# Editing a nanobody against a Cytobacillus SLH domain-containing protein

The target is an SLH domain-containing protein from Cytobacillus, and the sequence used here may be just one domain of it.

Target sequence: MKKLFLNMISIISFAPFITQVTQADVTNNLRKLKDYSWFNAYLQNEIYRNLIIHNVRVRNVIGEFNEKRFNHGSYQKKMDKKLNTVLLNEEIRTNV

The binder is a nanobody (VHH), numbered sequentially along its chain and not by an antibody scheme.

Starting design: EVQLVESGGGLVQTGDSLRLSCAASGSNFSLYIFAWFRQAPGKQRELVARVDADGSAGYADFAKVRFTISRDTAKQTVYLQMSSLRPEDTAVYYCAVLVGDDIYWGQGTQVTVSS

The two are predicted to dock like this:
Amino acid sequence: MKKLFLNMISIISFAPFITQVTQADVTNNLRKLKDYSWFNAYLQNEIYRNLIIHNVRVRNVIGEFNEKRFNHGSYQKKMDKKLNTVLLNEEIRTNV
Amino acid sequence: EVQLVESGGGLVQTGDSLRLSCAASGSNFSLYIFAWFRQAPGKQRELVARVDADGSAGYADFAKVRFTISRDTAKQTVYLQMSSLRPEDTAVYYCAVLVGDDIYWGQGTQVTVSS
Repeated sequence: MKKLFLNMISIISFAPFITQVTQADVTNNLRKLKDYSWFNAYLQNEIYRNLIIHNVRVRNVIGEFNEKRFNHGSYQKKMDKKLNTVLLNEEIRTNV
Repeated sequence: EVQLVESGGGLVQTGDSLRLSCAASGSNFSLYIFAWFRQAPGKQRELVARVDADGSAGYADFAKVRFTISRDTAKQTVYLQMSSLRPEDTAVYYCAVLVGDDIYWGQGTQVTVSS
């Protein structure tokens, strides 16, 4: 019964609260986003890169991005703004 | 809702000291984490220092020795004391407050350090 229920919501693999964001979602989005110059700018910053690799809240935001809209300029601006906000938030909250 | 107003910026010479002030309005000042960020032209905004509700402070590596963040709950004001200023400290300095998952920013104050 429990295995069948979890299989029926198969897009949620490892979340403690059964979310729609998986590590596969995060990994796929990271691979695609690194082709964009605005995202690479974050990866060049050591503090932001560390947060993108390790911080659960930052990774969840990245995983929530809709990959079908990545090539839309207005959507890229929305992603950049949301990512910038969570990076600065987590830097204040958790850093040094 | 929190509003932040920075002051104390200006033109100074290498080696000078400068104190920035951030006046905060709104309720719950004593509960919030405050920070100073800076942004030089063409660069990303970077953390300078943060101060927790209990007065604990954290600093970026470049700021550890020369800068001190503090807060005064009675005046609802956050300070950044900067000493031994260098031309590379030239930037717009922003006060920030973390309220839940939201960051609120001041308008910024310009610091220019001449050689």

The target site comprises the helical stretch from L88 to R93, the loop residues T94 and N95 just beyond it, and A41, Y42, N45, Y48 and R57 from earlier in the chain. Structures and outcomes alike are computed, not measured: each edit's effect is inferred from how a model rates the predicted interface.

Edits refer to the binder. Each variant is compared with the parent, the best design up to that point. The first parent is the starting design, which the model cannot place on the target with confidence.

## CDR3 and its neighbouring loops

I33L/L98R/I103L ranks lower than the parent. It rearranges an aliphatic side chain in CDR1 and another in CDR3, and adds a positive charge to CDR3. Neither design docks reliably, so contacts cannot explain the difference.

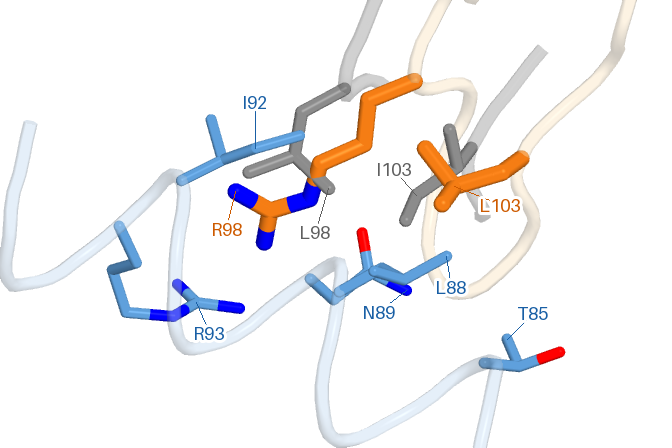
L98R and I103L near target T85, L88, N89, I92 and R93, with old side chains gray, new ones orange and target residues blue. The close-ups each come from a single predicted structure, whose polar contacts are dashed; some don't hold up in repeat predictions, and the text doesn't count them.

R50G/D101F/I103N ranks lower. CDR2 gives up a long, charged side chain, while CDR3 trades an acid for an aromatic ring and an isoleucine for an amide. The placement stays uncertain, and the three effects cannot be separated.

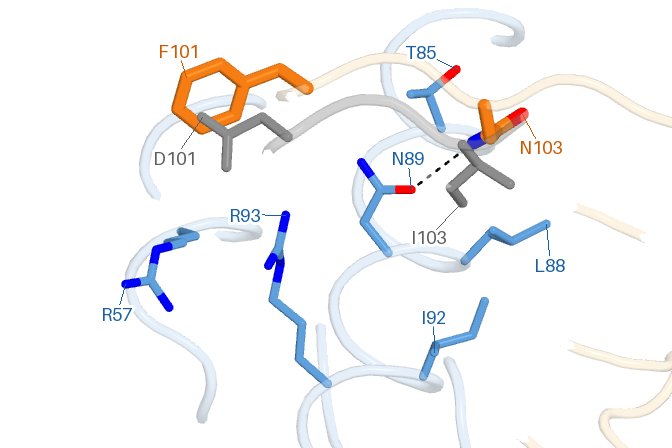
D101F and I103N with target R57, T85, L88, N89, I92 and R93.

I103A ranks far higher and becomes the parent. The nanobody now settles into a defined position, with the backbone of A103 in CDR3 hydrogen-bonded to target N89. Since the bond uses the main chain, the likely benefit of alanine is its size: removing a branched side chain may let the loop approach the target helix.

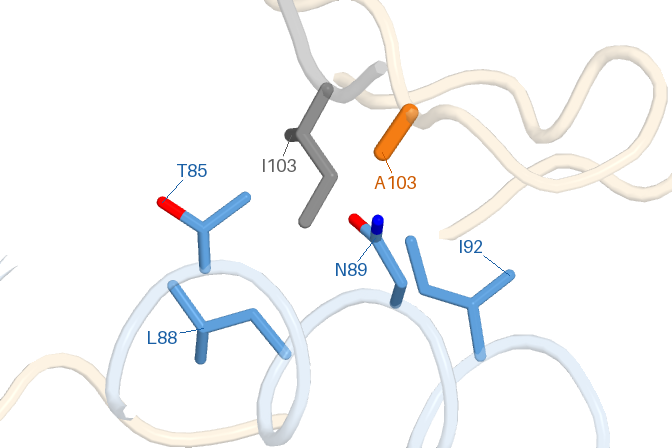
I103A beside target T85, L88, N89 and I92.

## CDR1, CDR2 and the end of the target helix

R50K ranks higher and is carried forward. In CDR2, arginine hydrogen-bonds to the backbone of target I92 and R93 and rests against N95. Lysine instead bonds to the backbone of E91, I92 and T94 and lies against I92. Binder D101 also gains a backbone hydrogen bond to target R93. The end of a helix exposes carbonyl oxygens, and a compact, charged amine probably fits among them better than a broad guanidinium group.

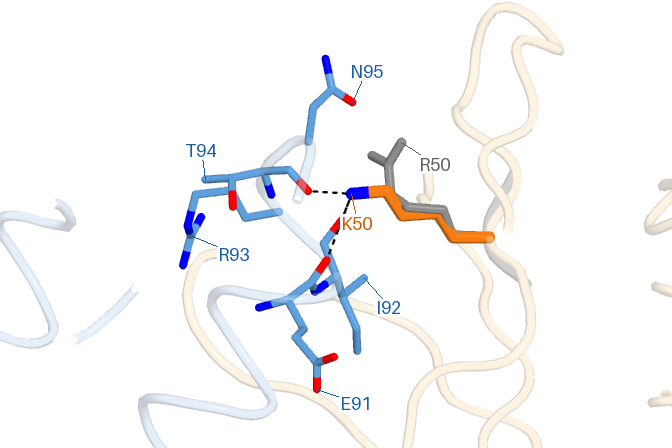
R50K with target E91, I92, R93, T94 and N95.

With N28L, the design ranks lower. Neither side chain at this CDR1 position keeps in contact with the target, but binder K50 loses its bond to the backbone of target E91. The effect appears indirect, perhaps through the shape of the loop.

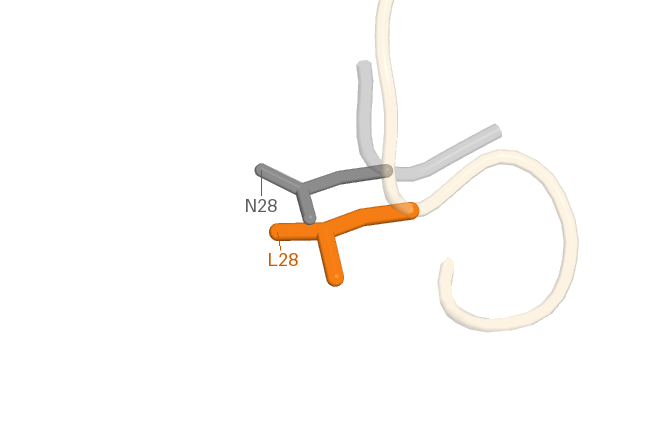
N28L, with no target residue close enough to draw.

I33V/L98F/D102E ranks far lower, and the model can no longer place the nanobody reliably. In the parent, binder I33 lies against target I92, binder L98 against I92 and R93, and binder D102 only grazes N89. The variant shrinks one hydrophobic neighbour of I92, enlarges another and lengthens the acid. Disturbed packing is plausible, but no single edit can be blamed.

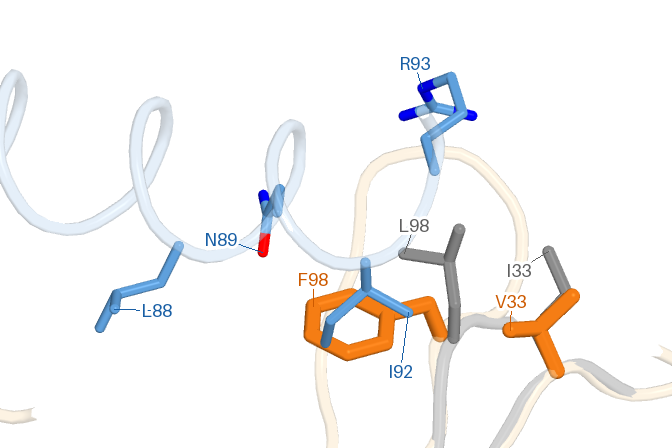
L98F and I33V laid onto the parent's pose, near target L88, N89, I92 and R93.

K50L ranks far lower, again without a dependable docking position. Leucine could offer target I92 a hydrophobic surface, but its side chain cannot replace lysine's hydrogen bonds to the backbone of E91, I92 and T94. This suggests that the polar tip matters at this position.

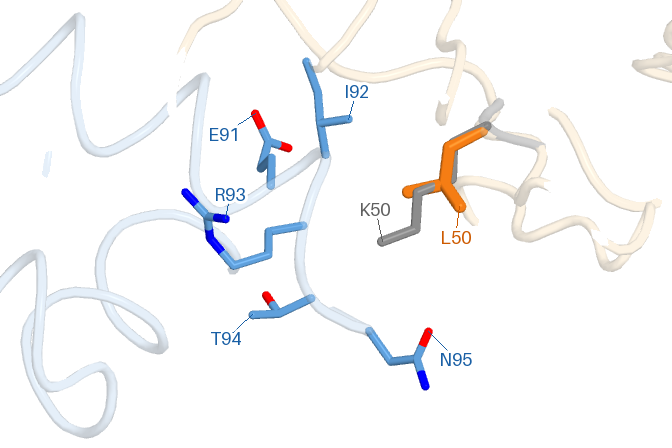
K50L laid onto the parent's pose, with target E91, I92, R93, T94 and N95.

I33V on its own ranks lower. Valine still touches target I92, but binder K50 loses its bond to the backbone of T94. One carbon fewer may loosen the fit enough to shift the lysine. Because this variant still docks, I33V alone does not account for the collapse of I33V/L98F/D102E.

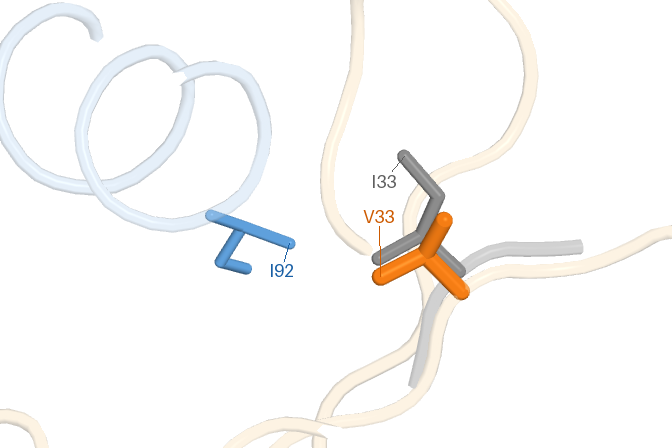
I33V next to target I92.

K50R/D102S/A103L ranks far lower. Arginine touches target I92 and V96 but, of lysine's backbone partners, keeps only I92. Serine gives up the faint contact of D102 with target N89. Leucine at 103 leans on target L88 and I92 in place of alanine's backbone bond to N89, and binder G100 and D101 lose their backbone bonds to R93. The result agrees with the earlier preferences for lysine and alanine, though it isolates neither.

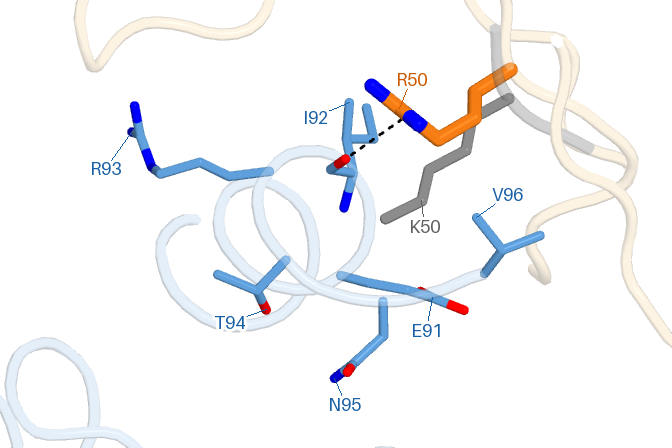
K50R with target E91, I92, R93, T94, N95 and V96.

## The core and rim of the interface

Y32S/D54G/D101L ranks higher and becomes the parent. Positions 32 in CDR1 and 54 in CDR2 have no lasting target contact before or after. In CDR3, D101 forms salt bridges with target R57 and R93, whereas leucine lies against R57. The backbone at 101 keeps its bond to N89 but loses the one to R93, and the backbone bonds from binder G100 to R93 and A103 to N89 also disappear.

The contacts do not explain the gain. Exposed salt bridges can be worth little because their charges must shed water, and leucine can pack along an arginine's aliphatic stem, but either of the other edits could be responsible.

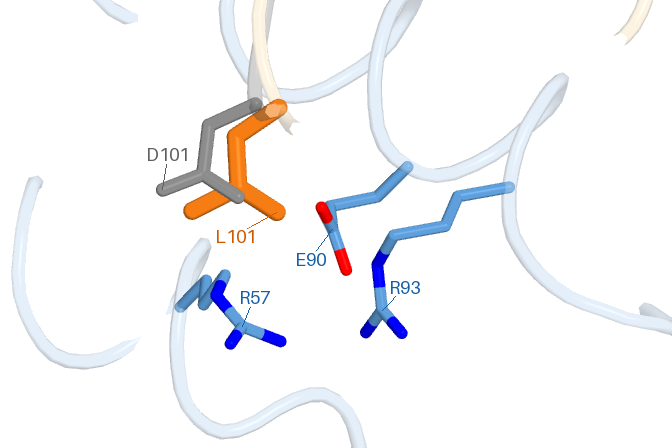
D101L with target R57, E90 and R93.

A35V ranks far lower and leaves the nanobody without a reliable placement. Alanine at this CDR1 position sits directly against target I92. Valine adds two methyl groups where there is probably no room, which could keep I92 from seating.

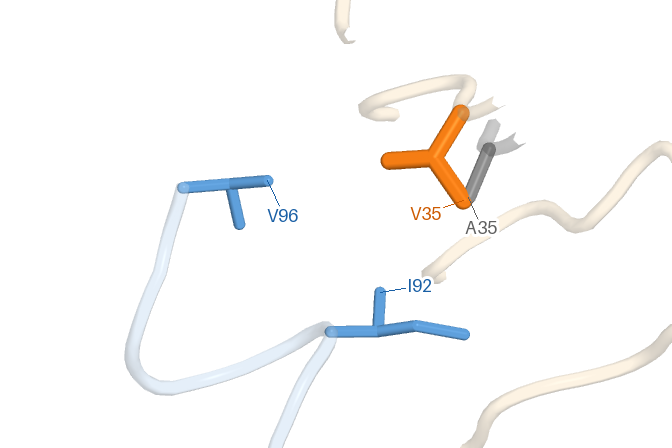
A35V near target I92 and V96.

A53S ranks level with the parent, which is retained. This CDR2 position makes no persistent target contact with either residue, so the added hydroxyl appears to have little to affect.

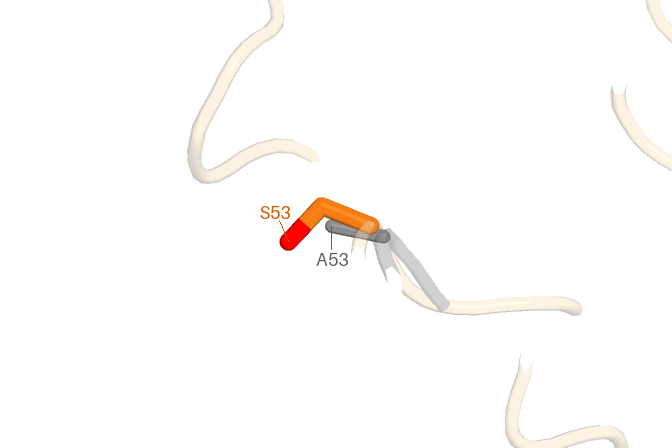
A53S, with no target residue within drawing range.

G100Q also leaves the ranking about the same, and glycine stays. In this parent G100 has no stable contact with the target, and glutamine makes none either. This part of CDR3 seems to have room for a longer polar side chain without profiting from it.

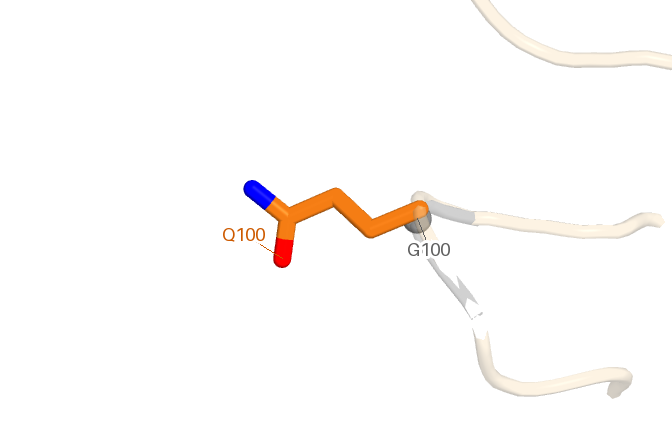
G100Q, with no target residue near enough to show.

L98I ranks far lower. Leucine touches target N89, I92 and R93, while isoleucine reaches only I92 and R93. Binder K50 loses its bond to the backbone of I92, and framework Q44 loses both its hydrogen bond to target N45 and its contact with Y48. New contacts from binder K50 to V96, G100 to R93 and A103 to N89 do not compensate. The two side chains are the same size, so branching closer to the backbone probably shifts how the whole nanobody sits.

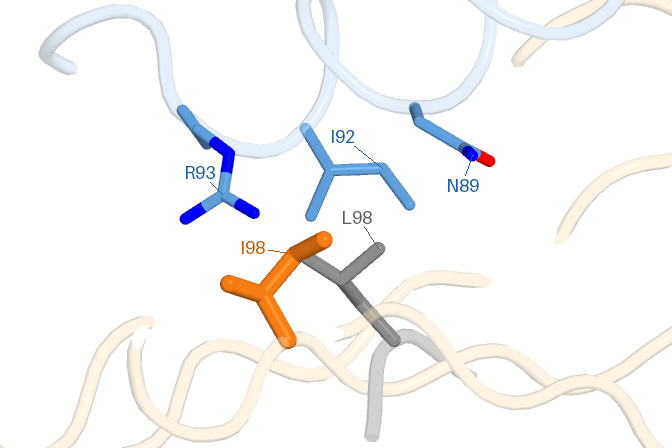
L98I against target N89, I92 and R93.

G58A ranks higher and is carried forward. Neither residue at this CDR2 position holds a target contact, yet binder A103 regains its backbone bond to target N89. Alanine restricts the backbone more than glycine does and may steady the binding face, though the route to CDR3 is unclear.

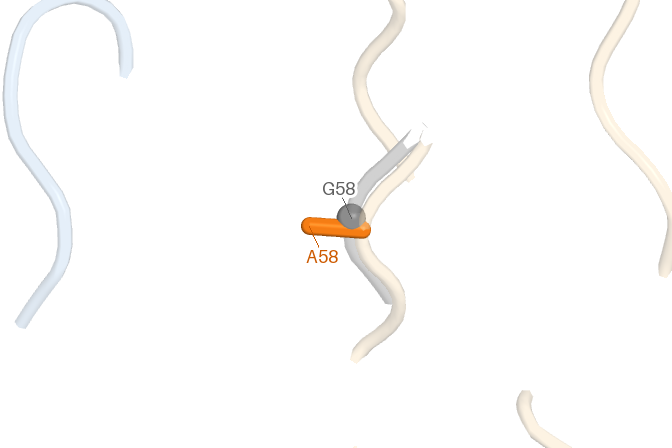
G58A, with no target residue close enough to appear.

## The side chains around target I92

K50Q ranks far lower, with no trustworthy placement. Glutamine can donate hydrogen bonds, but it is shorter than lysine and neutral. Taken with the leucine and arginine variants, this suggests that the backbone of target E91, I92 and T94 favors reach and positive charge, best delivered by a compact tip.

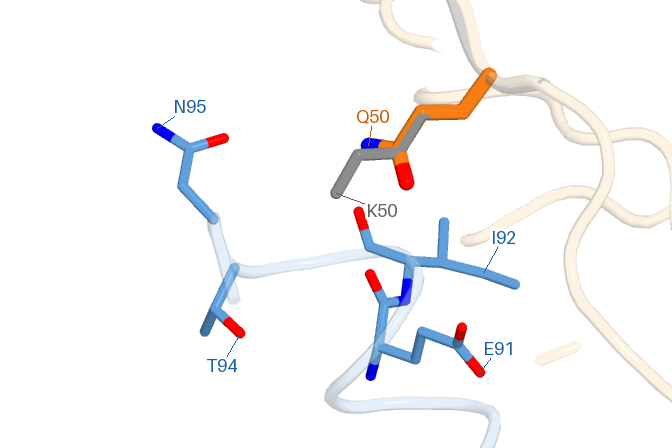
K50Q laid onto the parent's pose, with target E91, I92, T94 and N95.

L98F/L101F/D102G ranks far lower and cannot be docked with confidence. Aromatic rings replace the leucine touching target N89, I92 and R93 and the leucine touching R57, while glycine replaces the acid that brushes N89. Crowding or a more flexible CDR3 could each contribute.

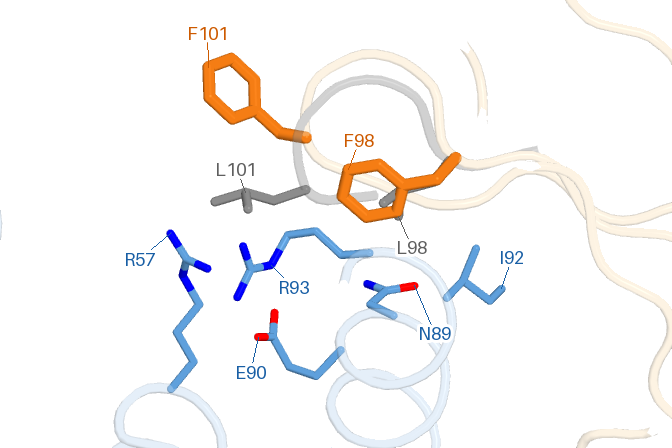
L98F and L101F near target R57, N89, E90, I92 and R93.

For I33Q/L98F/D102S, the ranking is far lower and the placement uncertain. A polar amide replaces the isoleucine against target I92, a ring replaces the leucine at 98, and serine replaces the acid at the edge of N89. Every variant containing L98F loses its defined position, which makes the ring a suspect, but it is never tested alone and always comes with an edit at 102.

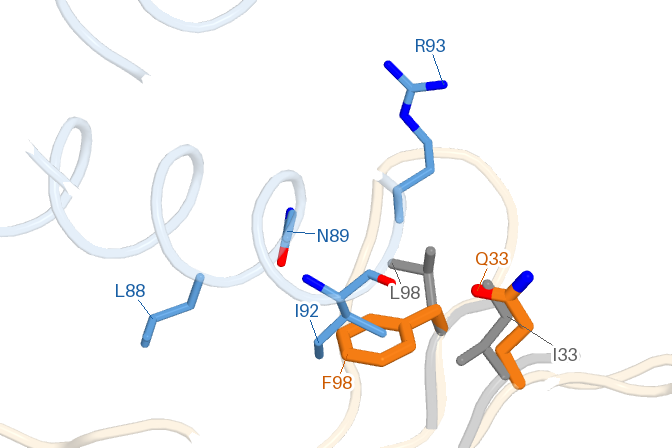
L98F and I33Q laid onto the parent's pose, near target L88, N89, I92 and R93.

## What the target asks of a binder

The best design overall carries Y32S/R50K/D54G/G58A/D101L/I103A. It ranks far higher than the starting design, and its interface is confidently predicted.

Final design: EVQLVESGGGLVQTGDSLRLSCAASGSNFSLSIFAWFRQAPGKQRELVAKVDAGGSAAYADFAKVRFTISRDTAKQTVYLQMSSLRPEDTAVYYCAVLVGLDAYWGQGTQVTVSS

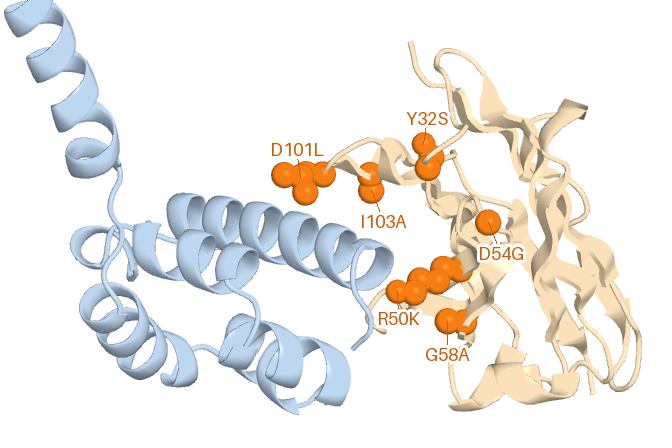
The whole final complex, with the target pale blue, the binder pale orange and side chains that differ from the start as orange spheres.

The predictions favor a close hydrophobic fit around target I92, supplied by binder I33, A35, F37 and L98. They favor isoleucine over valine at 33, alanine over valine at 35, and leucine over isoleucine at 98. At the end of the target helix they favor lysine at 50, bonding to the backbone of E91, I92 and T94. In CDR3, a small residue at 103 suits the approach to target N89. Leucine at 101 is compatible with target R57, though its own contribution is unresolved, and alanine at 58 seems to help indirectly.

The framework completes the modelled interface. Binder F37 and W105 lie against target L88, and binder L47 against E91. Binder Q44 hydrogen-bonds to target N45 and the backbone of A41 and touches Y48, to which binder R45 makes a backbone hydrogen bond. These positions are never edited, so their preferences are untested.

The predictions argue against neutral side chains at 50, added bulk at 35 or 103, early branching at 98 and leucine at 28. With less certainty, they also disfavor an aromatic ring at 98. Positions 53 and 100 tolerate the polar replacements tried, without any predicted gain.